Client: My target is sorting nexin-17, with this sequence: MRSLLQAVSDIERGWVQVNKEQLRQLKSLQEKVSKKEFIQLAQTLKYYGYLKFEPCITDFPEKGCQVIVSAGNNELNFQVKLPSEQMKEGSFKVTRMRCWRVTSSVPFSNGSGSPNKSEARLELAFEYLMSKDRLQWITISSPQAIMMSICLQSMVDELMVKKSGGSIKKVRDGRARGST

The starting nanobody is: QVQLVESGGGLVQAGGSLRLSCAASGRTFRIPVMGWFRQAPGKEREIVGAIYLTTGSTYYADSVRGRVTISRDYAQNTVYLQMNSLKPEDTAVYYCAASELNLVGLDPIATGMEYWGQGTQVTVSS

Here is the predicted structure of the unmutated complex.
Amino acid sequence: MRSLLQAVSDIERGWVQVNKEQLRQLKSLQEKVSKKEFIQLAQTLKYYGYLKFEPCITDFPEKGCQVIVSAGNNELNFQVKLPSEQMKEGSFKVTRMRCWRVTSSVPFSNGSGSPNKSEARLELAFEYLMSKDRLQWITISSPQAIMMSICLQSMVDELMVKKSGGSIKKVRDGRARGST
Amino acid sequence: QVQLVESGGGLVQAGGSLRLSCAASGRTFRIPVMGWFRQAPGKEREIVGAIYLTTGSTYYADSVRGRVTISRDYAQNTVYLQMNSLKPEDTAVYYCAASELNLVGLDPIATGMEYWGQGTQVTVSS
Repeated sequence: MRSLLQAVSDIERGWVQVNKEQLRQLKSLQEKVSKKEFIQLAQTLKYYGYLKFEPCITDFPEKGCQVIVSAGNNELNFQVKLPSEQMKEGSFKVTRMRCWRVTSSVPFSNGSGSPNKSEARLELAFEYLMSKDRLQWITISSPQAIMMSICLQSMVDELMVKKSGGSIKKVRDGRARGST
Repeated sequence: QVQLVESGGGLVQAGGSLRLSCAASGRTFRIPVMGWFRQAPGKEREIVGAIYLTTGSTYYADSVRGRVTISRDYAQNTVYLQMNSLKPEDTAVYYCAASELNLVGLDPIATGMEYWGQGTQVTVSS
């Protein structure tokens, strides 16, 4: 009983990201099935609707970390393998991103000045509000950087459609974010 | 280096329409966002709206929502600002702007544009 209530509480607090339909499914299962089946289902639904990318490299929390990035629910989720082999998970909310870019670099052949475009290395970098007034660039080195950028744009578009229907938050949010 | 040139400004009667153009040239290969801004005499420059060139998605300031439309020429690096139901308070110098960054929302767009045109005057007479 306590662990089921705690799992529901974690979902309602936003610790585990779900949509409305996933929440209804979890609440129905809370009433019908064992604690084990509920927890197993909740773990499989955490990233329902996310696009999971291939393993790649990030500089967060430190350079050279292996990461699995997933995009969905207005966020980028990082599953990071630290140098100590400890696994950590965290999310970067799109509403706290200021901007992003995709860049490429093209290596040169040995002894040649000619670039080899077939070996281009792609990097997505986004600027994130880590805390009040502290912006930090976070970088993902991935062949899928362009697809990540498309996912970010899709999530921004969804947020902007929602904001176009409300006026109070737009005015206050603009003034509250300051002049920068 | 990116260069932006606005055109299409002029004098128009209240209630009329005007279409502005912004042609981008130079190193335009990776410009994901462009926008329109305006500055009336004695006022600070303000955003009118923006377009993401990768998806065609558009954003508009509340002050002009429903009266303006931003579009682009799919085959070229040109964006347009269609303005309808013009009012004397729309009188301003209109600027085109662009960034190499995918700016997230109107506040970053308003403060983060890197390239600016010289502006085109729009005057709305009553």

How does it sit on the target?

Consultant: The structures and binding outcomes here are all predictions, with no affinity measurements behind them. Numbering runs sequentially along each chain, without an antibody scheme.

The binder's CDR3 lies along a target strand. Its N102 and V104 make backbone-to-backbone hydrogen bonds with the target's W100 and R98, respectively, and V104 nestles among M97, R98, W100 and V156. The binder's L101 rests on the target's C99 and R101, L106 on M160, and P108 on R98, which also hydrogen-bonds to the binder's T111.

CDR2 covers a target helix. The binder's Y52 and T55 lie against Q153, with Y52 also reaching V156. Its S57 and Y59 hydrogen-bond to D157, and Y59 leans on M160.

Client: What would you expect L106G to do to the strength of binding?

Consultant: Probably weaken it greatly. The binder's L106 covers the target's M160, and with glycine there the prediction finds no reliable binding arrangement. Losing that hydrophobic contact while loosening the loop may explain it.

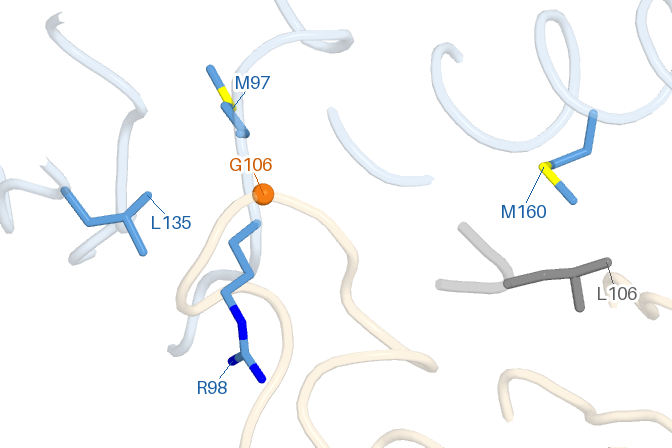
L106G near the target's M97, R98, L135 and M160, with the old side chain in gray, the new in orange and target residues in blue. In every panel, a dashed line is a polar contact in that particular model; some don't hold up in repeat predictions, and the text doesn't count them.

Client: Would the D107N variant be a stronger or a weaker candidate?

Consultant: Much weaker, the prediction suggests. The binder's D107 has no consistent contact with the target, yet the variant cannot be placed with confidence. The contacts don't explain this, though the charge might help shape CDR3.

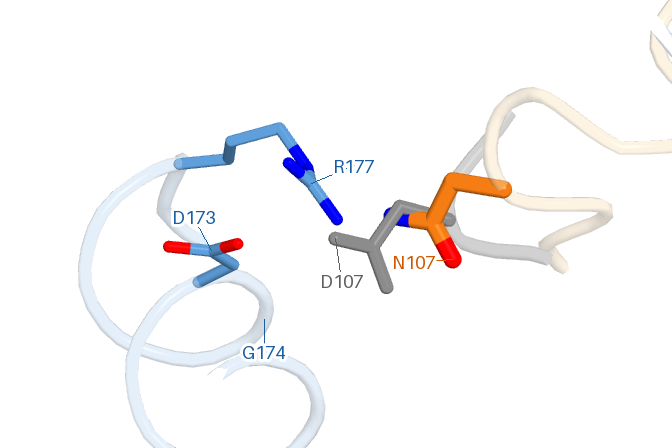
D107N with the target's D173, G174 and R177.

Client: What's V104P likely to do to binding?

Consultant: Likely diminish it sharply. The binder's V104 fits against the target's M97, R98, W100 and V156 and pairs with the backbone of R98. With proline, no convincing complex emerges. Proline has no backbone NH to donate and restricts the chain's angles, so it plausibly disrupts the strand pairing.

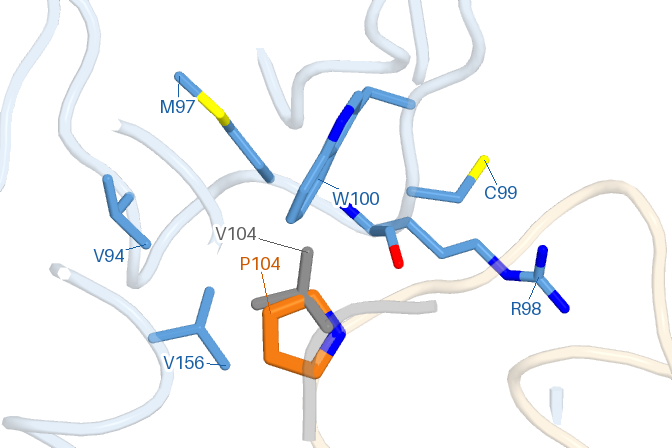
V104P among the target's V94, M97, R98, C99, W100 and V156.

Client: What do you expect from L103P/P108R?

Consultant: Probably weaker binding. Binder position 103 only grazes the target's R98 and C99, as either leucine or proline. The new R108 still lies against R98, but brings positive charge beside positive charge, and the binder shifts. Repulsion is a reasonable suspect, although a proline between the strand-pairing residues could also hurt.

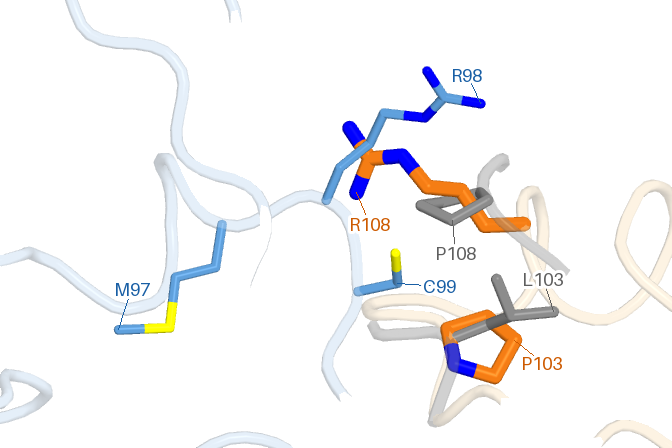
L103P/P108R beside the target's M97, R98 and C99.

Client: Would T111A make a stronger or a weaker candidate?

Consultant: Weaker, it seems from the modelling. The binder's T111 hydrogen-bonds to the target's R98, whereas alanine has no hydroxyl and makes no lasting contact. That missing bond is the simplest explanation.

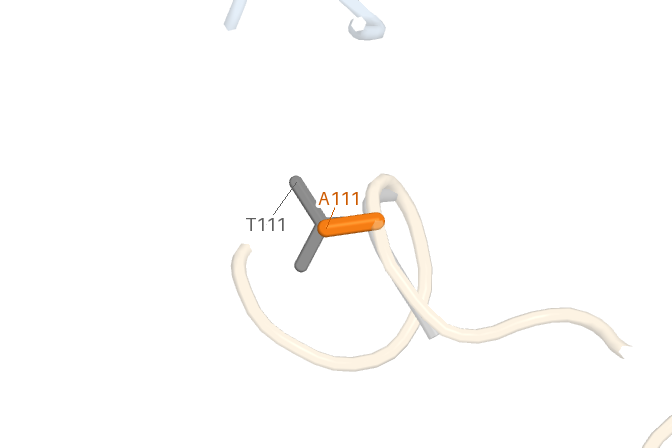
The site of T111A, with no target residue near enough to draw.

Client: What's P32R/L101Y likely to do?

Consultant: Likely enhance binding, so this design becomes the current lead. The binder's Y101 keeps leucine's contacts with the target's C99 and R101, reaches W137 as well, and hydrogen-bonds to R101. A broad ring with a polar tip seems well suited to that partly aromatic, partly charged surface.

In CDR1, R32 brushes the target's R101 and V102, where proline had no regular contact. The pose also moves, and this comparison cannot divide the credit between the mutations.

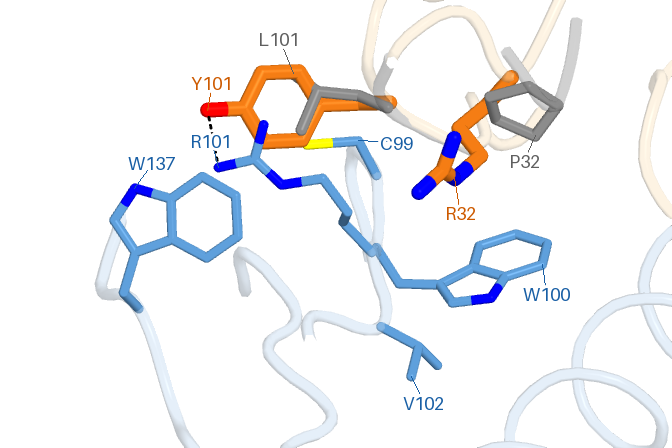
P32R/L101Y with the target's C99, W100, R101, V102 and W137.

Client: How would you expect Y52H/S57D to affect binding?

Consultant: It probably weakens it severely. In the current lead, the binder's Y52 and S57 both touch the target's Q153, and S57 hydrogen-bonds to D157. The variant has no dependable pose. Aspartate would face another negative charge at D157, and histidine offers less packing surface than tyrosine, so either could be responsible.

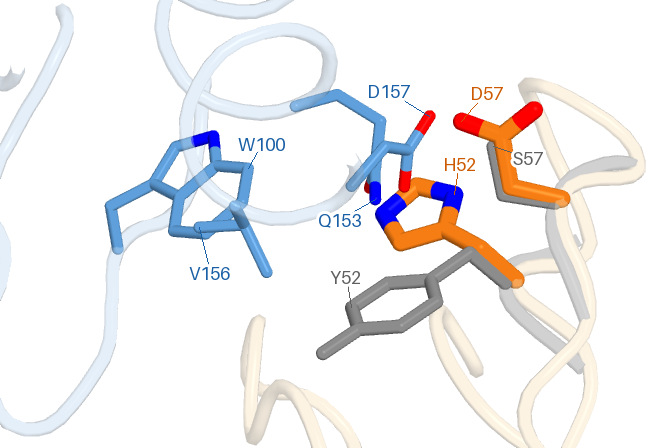
Y52H/S57D with the target's W100, Q153, V156 and D157.

Client: Is S57G a stronger or a weaker candidate than the current lead?

Consultant: Far weaker, by prediction. Glycine gives up serine's contact with the target's Q153 and its hydrogen bond to D157. The binder repositions, and its Y101 loses the hydrogen bond to the target's R101 too. This suggests that the small serine helps hold the wider interface in register.

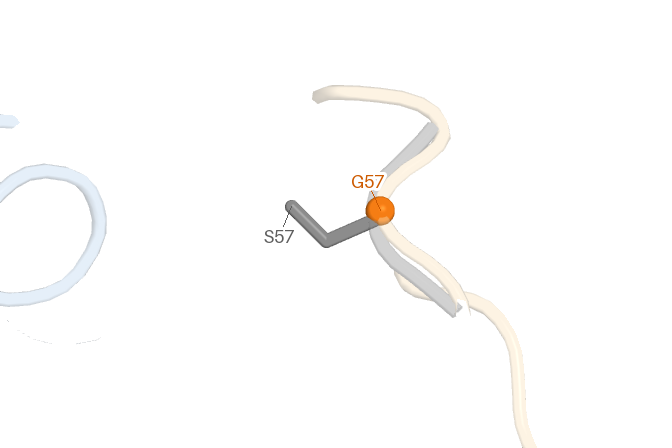
The site of S57G, where no target residue is close enough to be shown.

Client: What's P108N likely to do to binding?

Consultant: Likely improve it, and the design takes over as the current lead, carrying P32R/L101Y along. The binder's N108 rests on the target's R98 just as proline does, with a shift in pose, so the contacts offer no clear reason. A neutral polar side chain may suit the arginine, or the loop may settle better without proline.

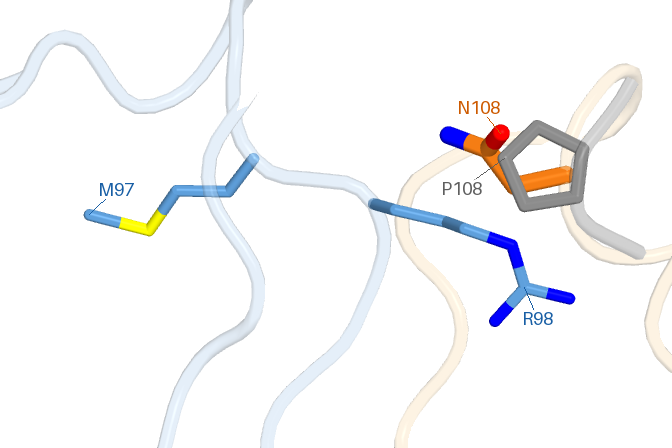
P108N next to the target's M97 and R98.

Client: What would you expect T55K/Y59E to do?

Consultant: Probably weaken binding a great deal. The binder's K55 trades threonine's packing on the target's Q153 for a hydrogen bond to S154. E59 still touches M160 and forms a salt bridge with K163, but tyrosine's hydrogen bond to D157 is gone and the pose changes. The new polar contacts apparently fail to repay what is lost, and glutamate near D157 may add repulsion. Neither mutation can be singled out.

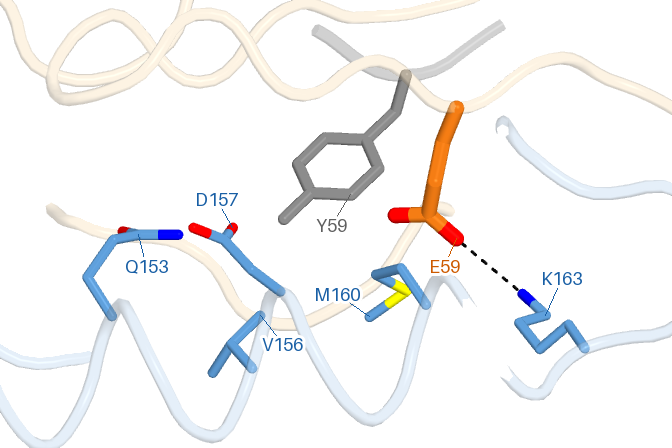
Y59E with the target's Q153, V156, D157, M160 and K163.

Client: Would N102V/V104Y be a stronger or a weaker candidate?

Consultant: Much weaker, according to the prediction. Both binder positions keep their backbone pairing, and V102 still lies on the target's W100. But Y104 leaves valine's packing on M97, R98 and W100, keeping V156 and reaching T95 and L159 as the binder moves. Tyrosine may be too large for valine's niche, though the mutation at 102 could contribute.

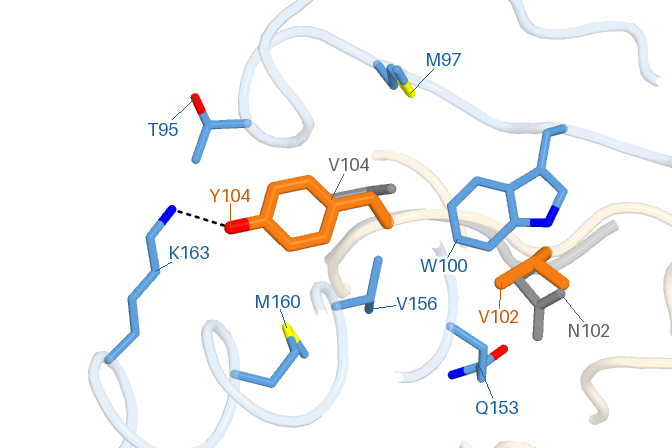
N102V/V104Y with the target's T95, M97, W100, Q153, V156 and M160.

Client: What's V33Q likely to do?

Consultant: Likely strengthen binding, which makes this design the current lead, with P32R/L101Y/P108N retained. Neither valine nor glutamine at binder position 33 holds a contact with the target. However, the pose adjusts so that the binder's R32 hydrogen-bonds to the backbone of the target's V102, and its Y52 packs against the target's W100. The benefit appears indirect, perhaps through how the loops are seated.

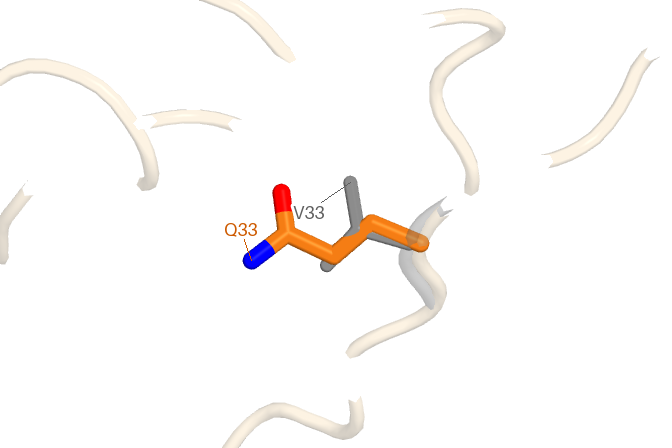
The site of V33Q, with no target residue within drawing range.

Client: What effect would you expect from N102M?

Consultant: Probably a loss of binding strength. Methionine preserves the backbone pairing and packing with the target's W100, but cannot reproduce asparagine's side-chain hydrogen bond to that residue's backbone. The binder shifts, losing its R32 bond to the target's V102 and its Y52 contact with W100. Asparagine's short polar side chain seems to help set the position.

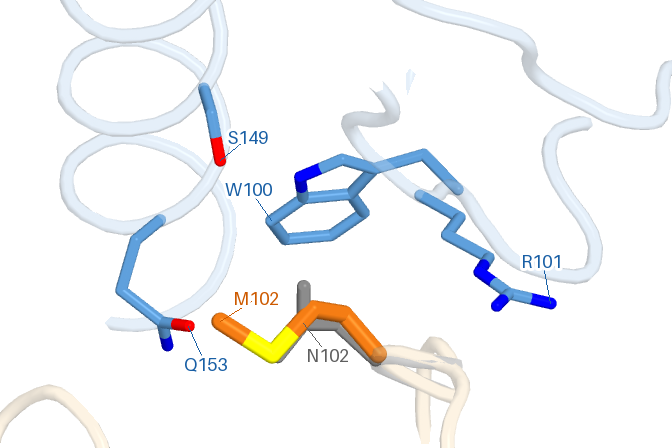
N102M with the target's W100, R101, S149 and Q153.

Client: Does S57K/N102F make a stronger or a weaker candidate?

Consultant: A far weaker one, the modelling indicates. The binder's K57 lies against the target's D157 without forming a salt bridge, and serine's hydrogen bond and Q153 contact disappear. F102 keeps the pairing and packing with the target's W100 but lacks asparagine's extra bond. Again the pose moves, and the binder's R32 and Y52 lose their hold on V102 and W100. Both replacements may be too bulky, but their effects cannot be separated.

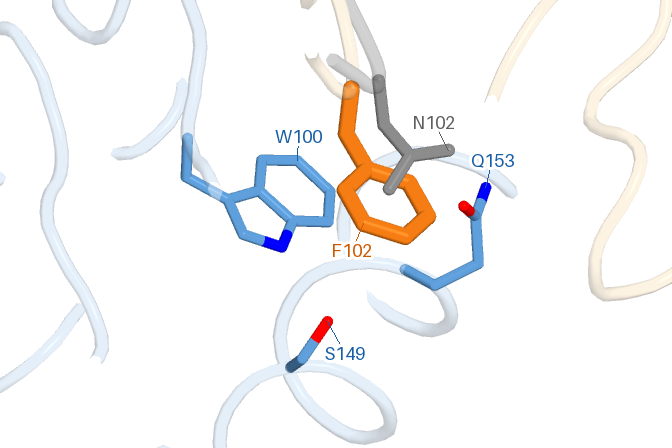
N102F with the target's W100, S149 and Q153.

Client: What's R32P likely to do to binding?

Consultant: Likely diminish it. Restoring the binder's original proline removes the hydrogen bond to the backbone of the target's V102. In the shifted pose, the binder's Y52 comes off W100, while N108 gains a hydrogen bond to the backbone of R98, apparently too little to compensate. This single mutation supports a role for arginine itself, at least with Q33 beside it.

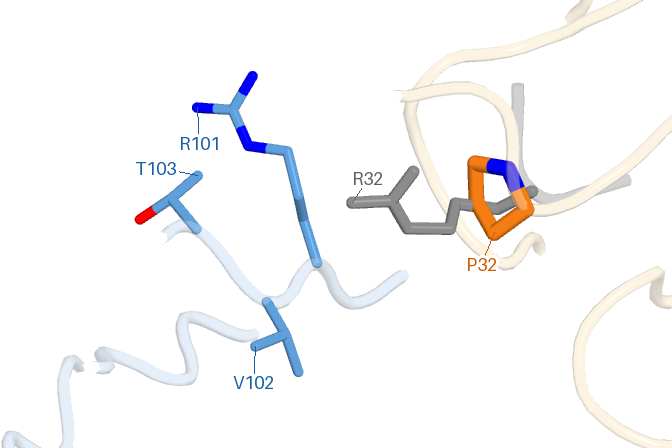
R32P near the target's R101, V102 and T103.

Client: Which design comes out best overall?

Consultant: The one carrying P32R/V33Q/L101Y/P108N. It is predicted to bind far better than the start, with a confidently modelled interface. Its sequence is: QVQLVESGGGLVQAGGSLRLSCAASGRTFRIRQMGWFRQAPGKEREIVGAIYLTTGSTYYADSVRGRVTISRDYAQNTVYLQMNSLKPEDTAVYYCAASEYNLVGLDNIATGMEYWGQGTQVTVSS

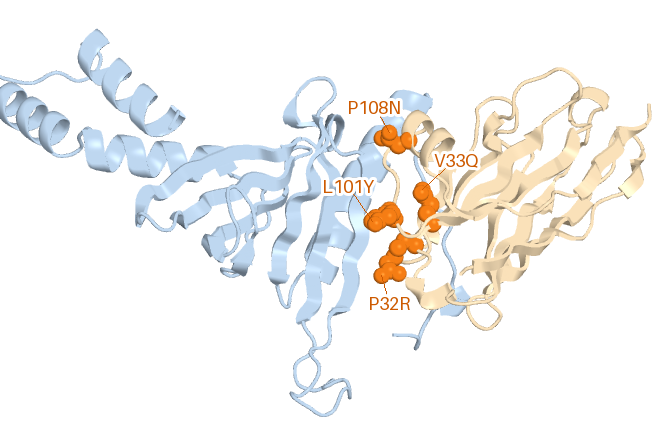
The whole final complex, with the target in pale blue, the binder in pale orange and side chains that differ from the start as orange spheres.

Client: So what does this target want from a binder?

Consultant: The predictions favor a CDR3 that pairs with the target's strand at R98 and W100, using a short polar asparagine at binder position 102 and a compact hydrophobic valine at 104. They favor tyrosine at 101 against the target's C99, R101 and W137, a gain seen together with arginine at 32, which can reach the backbone of the target's V102. Neutral asparagine suits binder position 108 beside R98, and glutamine at 33 seems to help indirectly.

On the helix, they favor the binder's small S57 bonding to D157, with Y52, T55 and Y59 covering Q153 and M160. The binder's L106, D107 and T111 look worth keeping, even though they make no steady contact in the final complex.

They argue against proline at 104, hydrophobic replacements at 102 and glycine at 57 or 106. On the less certain evidence of paired mutations, they also discourage bulk at 104, positive charge at 108 and new charges in CDR2.